# Side-chain replacements in a minibinder against Cas2

A protein surface that mixes hydrocarbon with charge poses a double problem: a partner must shield the nonpolar groups from water without stranding the charged ones. The site examined here, on the CRISPR-associated endoribonuclease Cas2 from a Thermoprotei archaeon, presented such a mixture to a 92-residue minibinder.

Target sequence: MRVVVVFDIPVGYDWLRDELRERLKDFGGVFLQRSVYEIECDWSVFEKLLRVVESVLRKGAGRVDFIFPCGKCYSGIRVIGGELD

Starting binder sequence: GSRRLSATFIRLMVDFLFASAEADDEENLQELLDFLRNDVSRDDRGDREEFVRQLRRRAPGASADDADRLWDMLFDPGVSPAAILAFLRAIQ

Modelled complex:
Amino acid sequence: MRVVVVFDIPVGYDWLRDELRERLKDFGGVFLQRSVYEIECDWSVFEKLLRVVESVLRKGAGRVDFIFPCGKCYSGIRVIGGELD
Amino acid sequence: GSRRLSATFIRLMVDFLFASAEADDEENLQELLDFLRNDVSRDDRGDREEFVRQLRRRAPGASADDADRLWDMLFDPGVSPAAILAFLRAIQ
């Protein structure tokens, strides 16, 4: 399945934000934009990811949102700006 | 063996179920069903109770019996994704 991960880690917790990014990449996370990653994985992998994310957030503060887009919704994403070079 | 699911996982799973029903996405739902039916125990009363709580929070019109029935349907290999989506639409 596909999940989009959106996080908001407060100012002063840069080390936690860095850890969260590394854990998302460990689980196959692909950068979409600032504080937004996507992951394509199965549910057993997602369950493990969720435990890791909860562990990271317990060390400090912040929130993580998980969005499960349908294939049509995901294919319909339109990007404006940011193409820059 | 069986694993106890976290309350957060169960909440996200409930959200995913209703999102699947709105999108009519049988294929995505089947992936969740395969995980539950192969790797998770239906008999964990703590997981069932948390599922009932989270389902009723998300769909306040659903009875505890509806939520219990849905839990059993998720784990029953004889119950199709389409039947589960139809049930979700009926109780939301």

In the starting complex, the binder's first helix lay against target Trp43, Phe46, Glu47, Leu50, Glu54, Phe66, Phe68 and Cys70. Its second helix met target Met1, Trp43 and Ser44, and its N-terminal loop approached target Glu47 and Arg51.

All structures and outcomes described here were computed, and none was measured by experiment. Each step made one or more replacements in the baseline, the best design up to that point, and was compared with it.

## Step 1: p.Leu12Arg

With p.Leu12Arg in place, the target was predicted to be engaged worse than by the baseline. Leu12, in the binder's first helix, had rested against target Phe46, Leu50 and Phe66. Arginine kept those phenylalanines and reached Phe68, but lost Leu50. A charged group was probably costly in such nonpolar surroundings, and leucine was retained.

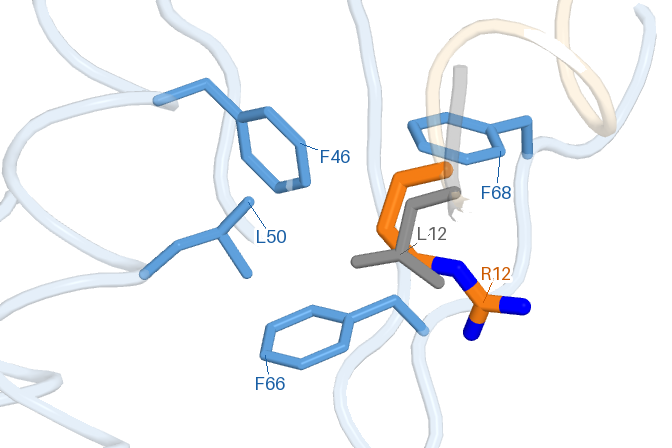
The p.Leu12Arg site with target Phe46, Leu50, Phe66 and Phe68; in the close-ups, the old side chain is gray, the new one orange and target residues blue. Each close-up shows one of several predicted models, with close polar atoms joined by dashes; the text follows the consensus of the predictions, so the two can differ.

## Step 2: p.Phe9Leu

The model suggested that p.Phe9Leu did not affect recognition of the target. In the first helix, leucine touched target Trp43, Phe46, Glu47 and Leu50, just as phenylalanine had, so an aromatic ring seemed dispensable here. Elsewhere, binder Met13 gained contact with target Trp43, while binder Arg4 lost a backbone hydrogen bond with target Arg51. The baseline was unchanged.

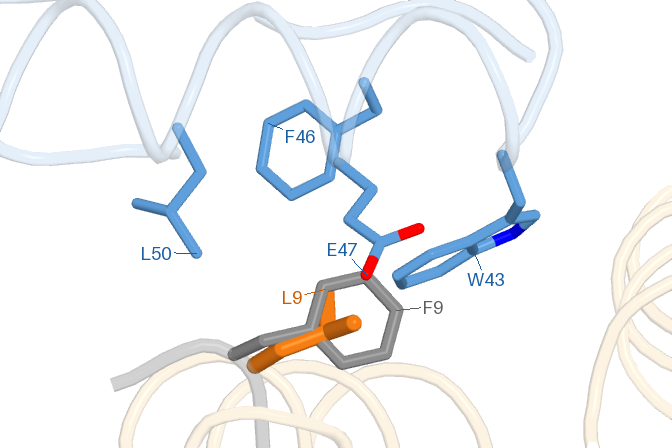
The p.Phe9Leu site with target Trp43, Phe46, Glu47 and Leu50.

## Step 3: p.Glu31Gln

According to the model, p.Glu31Gln likely had no effect on binding. Glu31, in the binder's second helix, had formed a hydrogen bond to the backbone of target Met1. Glutamine preserved the bond and also leaned against that residue. The negative charge was apparently unnecessary, but the replacement was not adopted.

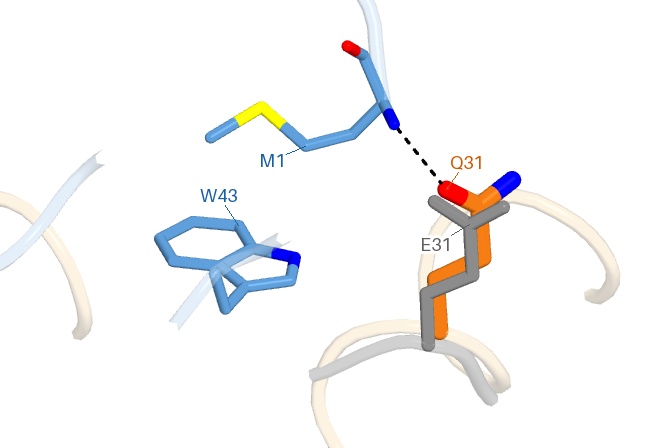
The p.Glu31Gln site with target Met1 and Trp43.

## Step 4: p.Phe16Leu/p.Phe35Val

In the presence of p.Phe16Leu/p.Phe35Val, predicted binding appeared greatly diminished. Binder Phe16, in the first helix, had contacted target Trp43 and Phe68, and Phe35, in the second, target Trp43 and Ser44. The variant could not be placed reliably on the target and was discarded. Shrinking both side chains may have left the tryptophan poorly covered, although their separate effects were unresolved.

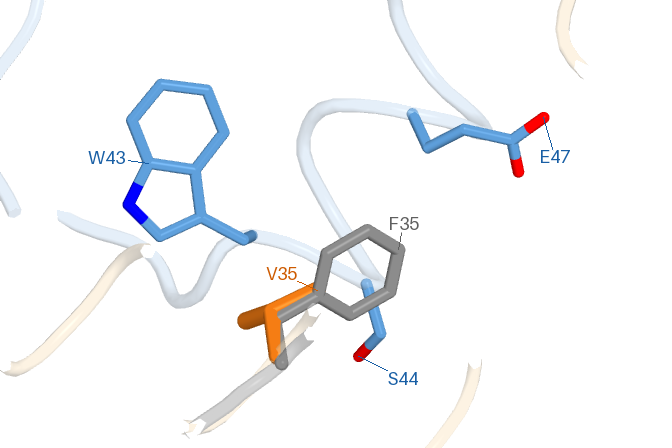
The p.Phe35Val site with target Trp43, Ser44 and Glu47, with the variant laid onto the earlier design's pose.

## Step 5: p.Arg3Lys/p.Glu31Gln

When p.Arg3Lys/p.Glu31Gln was tried, modelled binding held steady. Lysine in the binder's N-terminal loop kept the salt bridge to target Glu47 and, unlike Arg3, avoided the positive charge of target Arg51. Binder Gln31 again bonded to and touched target Met1. These conservative replacements brought no net benefit, and the baseline stood.

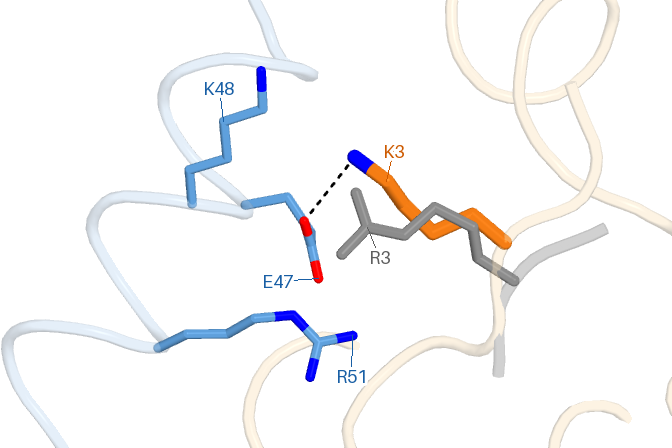
The p.Arg3Lys site with target Glu47, Lys48 and Arg51.

## Step 6: p.Met13Gln

With p.Met13Gln in place, the target was predicted to be engaged about as well as by the baseline. Neither side chain at this first-helix position made persistent contact with the target, which may explain the tolerance of a polar amide. Binder Leu5 and Phe35 both gained contact with target Glu47, but the variant was not taken forward.

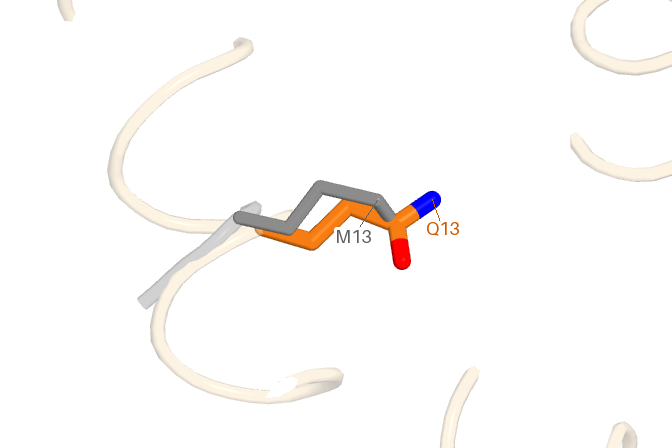
The p.Met13Gln site, with no target residue near enough to be drawn.

## Step 7: p.Glu31Phe

The model suggested that p.Glu31Phe enhanced recognition of the target. The binder exchanged its hydrogen bond to the backbone of target Met1 for a ring lying against that residue. Since glutamine had also touched Met1 without benefit, the larger nonpolar surface was the likely advantage. Binder Arg4 took over from Arg3 beside target Glu47 and Arg51, and binder Asp25 reached target Cys70. This variant became the baseline.

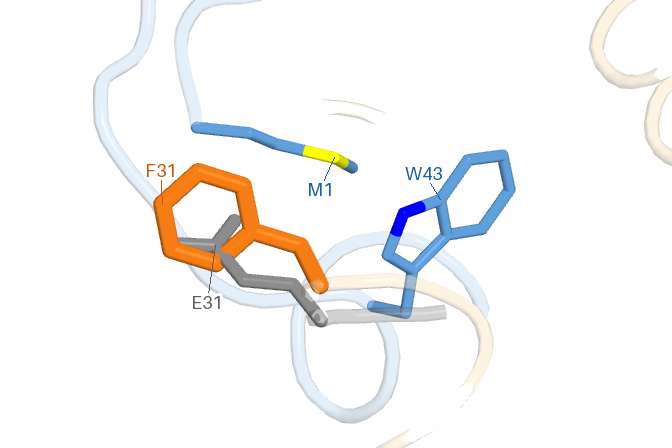
The p.Glu31Phe site with target Met1 and Trp43.

## Step 8: p.Leu32Glu

According to the model, p.Leu32Glu likely diminished binding. Leu32, in the binder's second helix, had sat against target Trp43, which glutamate only grazed. Binder Thr8 also lost its contact and hydrogen bond with target Glu54. A carboxylate presumably made poor cover for the indole ring, and leucine was kept.

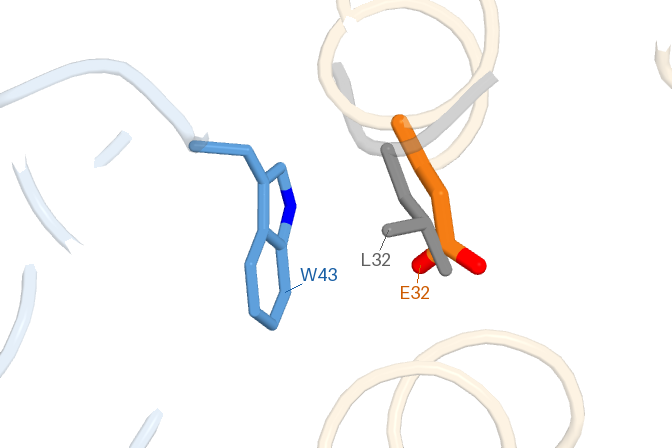
The p.Leu32Glu site with target Trp43.

## Step 9: p.Ser6Asn/p.Asn28Leu

In the presence of p.Ser6Asn/p.Asn28Leu, predicted binding appeared sharply diminished. Ser6, in the binder's N-terminal loop, had only brushed target Leu50 and Glu54, whereas Asn28, in the second helix, had formed a hydrogen bond to the backbone of target Pro69. No dependable arrangement of the complex emerged. Leucine's side chain cannot make that bond, a plausible cause, but Asn6 could also have contributed. Both replacements were dropped.

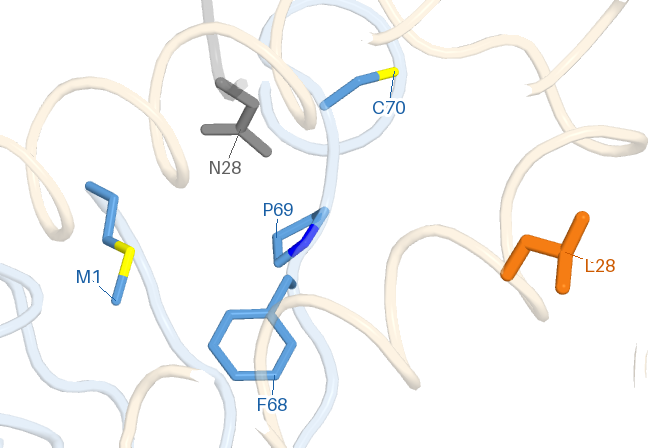
The p.Asn28Leu site with target Met1, Phe68, Pro69 and Cys70, with the variant laid onto the earlier design's pose.

## Step 10: p.Leu5His/p.Asp39Asn

When p.Leu5His/p.Asp39Asn was tried, modelled binding dropped steeply. In the binder's N-terminal loop, histidine made fuller contact with target Glu47 than leucine had. In the second helix, asparagine remained as marginal to target Ser44 as aspartate. Binder Arg4 lost its salt bridge to target Glu47 and its backbone bond with Arg51, yet the contacts did not readily explain so large a decline. The pair was rejected.

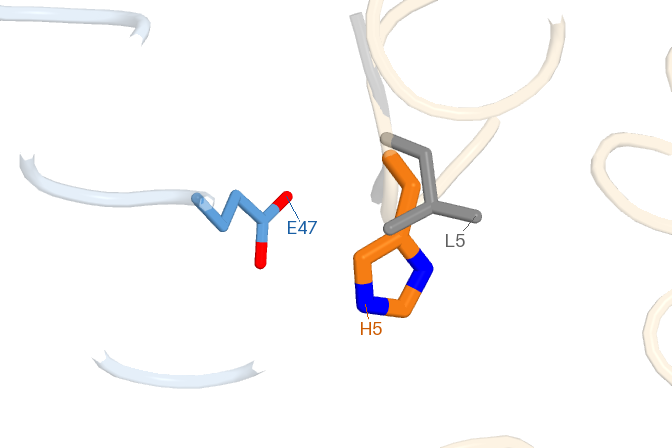
The p.Leu5His site with target Glu47.

## Step 11: p.Phe35Leu

With p.Phe35Leu in place, the target was predicted to be engaged far worse than by the baseline. Binder Phe35 had covered target Trp43 and Ser44, and with leucine the binder's position became uncertain. This single replacement suggested that hydrophobicity alone was insufficient and that a broad, flat ring mattered. Phenylalanine was retained.

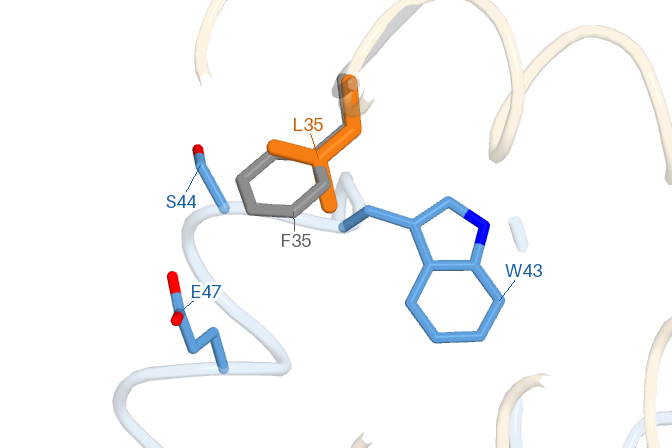
The p.Phe35Leu site with target Trp43, Ser44 and Glu47.

## Step 12: p.Arg4Glu/p.Phe16Leu

The model suggested that p.Arg4Glu/p.Phe16Leu hindered recognition of the target. Reversing the charge at binder position 4 preserved the backbone bond with target Arg51 but removed the salt bridge to target Glu47, which binder Arg3 then supplied. Binder Leu16 still reached target Trp43 and Phe68. Either an acid near Glu47 or the smaller side chain at position 16 could have been responsible, and neither was kept.

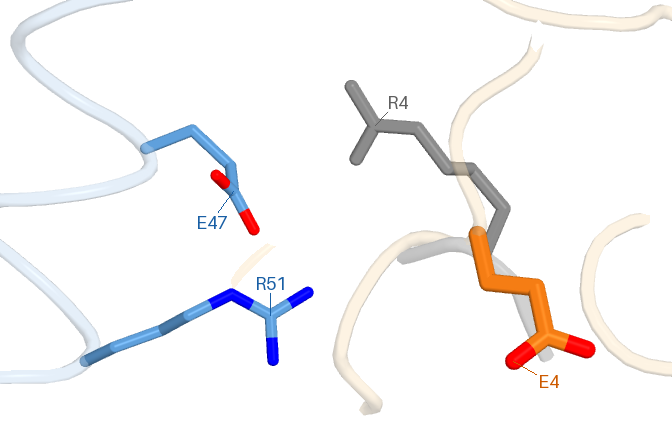
The p.Arg4Glu site with target Glu47 and Arg51.

## Step 13: p.Phe16Lys

According to the model, p.Phe16Lys likely diminished binding severely. Binder Phe16 had spanned target Trp43 and Phe68, and the lysine variant yielded no trustworthy complex. Because leucine had maintained those contacts in the preceding step, a charge among the aromatic rings was probably more disruptive than the loss of a ring. The baseline was unchanged.

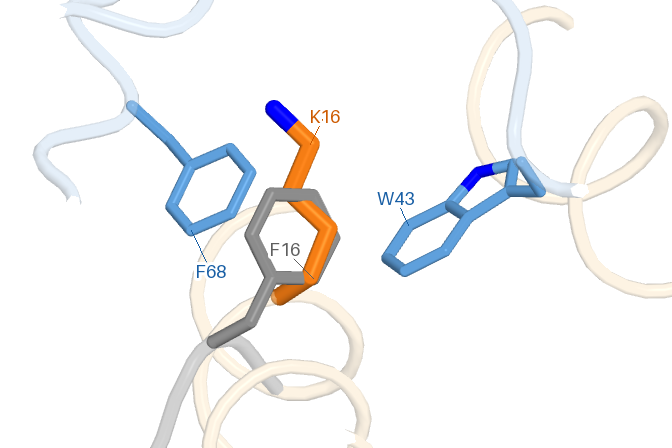
The p.Phe16Lys site with target Trp43 and Phe68.

## Step 14: p.Phe9Leu/p.Met13Gln

In the presence of p.Phe9Leu/p.Met13Gln, predicted binding appeared enhanced. In this baseline, binder Phe9 touched target Trp43, Glu47 and Leu50; leucine added Phe46, and binder Gln13 reached Trp43 where methionine had made no lasting contact. Binder Phe16 gained target Met1, and binder Asp25 bonded to the backbone of target Gly71, although binder Arg4 lost its interactions with target Glu47 and Arg51.

Each replacement had been neutral alone in the starting design, so the gain may have depended on their combination or on binder Phe31. Both entered the baseline.

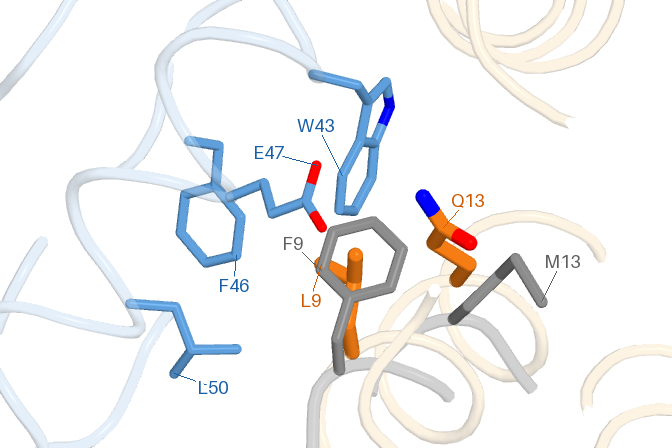
The p.Phe9Leu/p.Met13Gln sites with target Trp43, Phe46, Glu47 and Leu50.

## Step 15: p.Phe35Tyr

When p.Phe35Tyr was tried, modelled binding rose. Tyrosine kept the ring against target Trp43 and Ser44 and added a hydrogen bond to target Glu47, with which binder Arg4 also regained its salt bridge. The hydroxyl seemed to satisfy a nearby carboxylate without sacrificing aromatic contact. The replacement was carried forward.

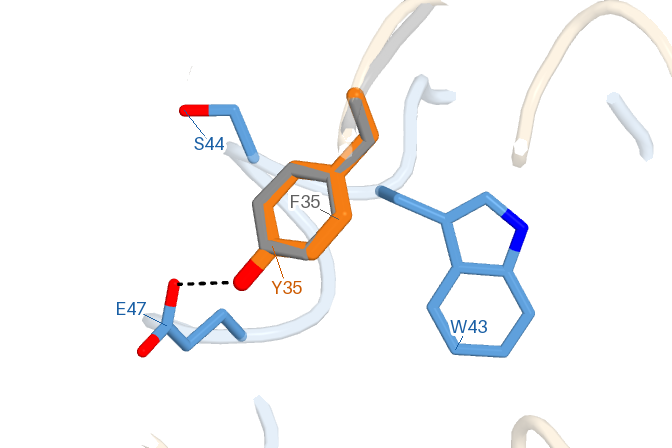
The p.Phe35Tyr site with target Trp43, Ser44 and Glu47.

## Step 16: p.Tyr35Asp

With p.Tyr35Asp in place, the target was predicted to be engaged much worse than by the baseline. Aspartate still touched target Trp43 and bonded to the backbone of target Ser44, but the hydrogen bond to Glu47 disappeared. Removing the ring while placing a negative charge near that glutamate probably outweighed the new bond. Tyrosine was retained.

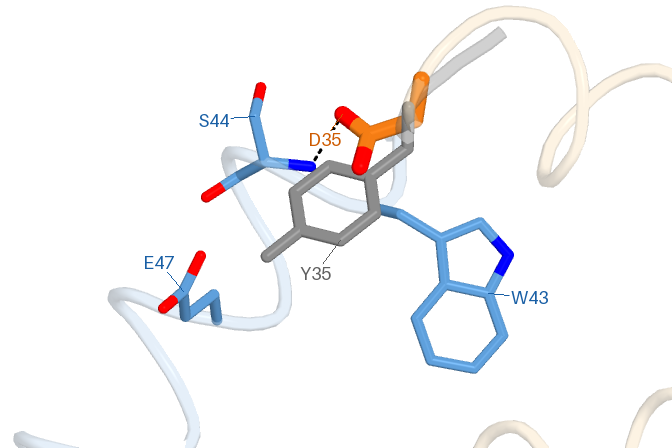
The p.Tyr35Asp site with target Trp43, Ser44 and Glu47.

## Step 17: p.Arg4Leu/p.Phe16Tyr

The model suggested that p.Arg4Leu/p.Phe16Tyr hindered recognition of the target. Binder Arg4 had paired with target Glu47, despite lying near Arg51, whereas leucine made no sustained contact. Binder Tyr16 met target Met1, Trp43 and Phe68, as phenylalanine had. The lost salt bridge and a hydroxyl in nonpolar surroundings were both possible causes, and the pair was not adopted.

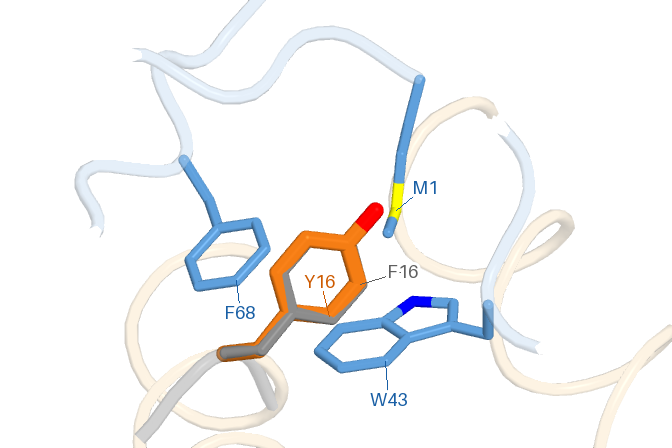
The p.Phe16Tyr site with target Met1, Trp43 and Phe68.

## The resulting design and the preferences of the site

The best design was that of step 15, carrying p.Phe9Leu/p.Met13Gln/p.Glu31Phe/p.Phe35Tyr. It was predicted to bind far better than the starting design, and its interface was modelled with confidence.

Final binder sequence: GSRRLSATLIRLQVDFLFASAEADDEENLQFLLDYLRNDVSRDDRGDREEFVRQLRRRAPGASADDADRLWDMLFDPGVSPAAILAFLRAIQ

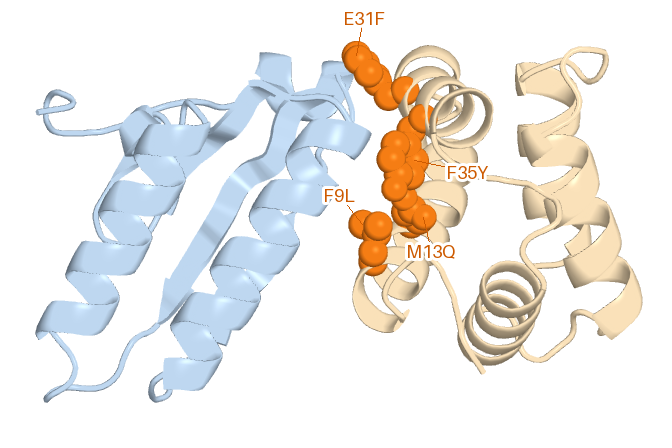
The whole final complex, with the target pale blue, the binder pale orange and the side chains that differ from the start as orange spheres.

The predictions favored surrounding target Trp43 from both helices, here with binder Leu9, Gln13, Phe16, Leu32 and Tyr35. Binder position 35 called for an aromatic ring, preferably tyrosine, which could also bond to target Glu47. Phenylalanine suited binder position 16, beside target Phe68, and position 31, against target Met1. Leucines at binder positions 9 and 12 covered target Phe46 and Leu50.

Around this core, the favored design kept polar links from binder Arg4 to target Glu47, and from binder Asp25 and Asn28 to the backbone of target Gly71 and Pro69, although their individual value was never isolated. The predictions argued against arginine at binder position 12, lysine at 16, acids at 32 and 35, and trading the ring at 35 for an aliphatic side chain. Overall, they favored a closely fitted, uncharged core with hydrogen bonds at its rim.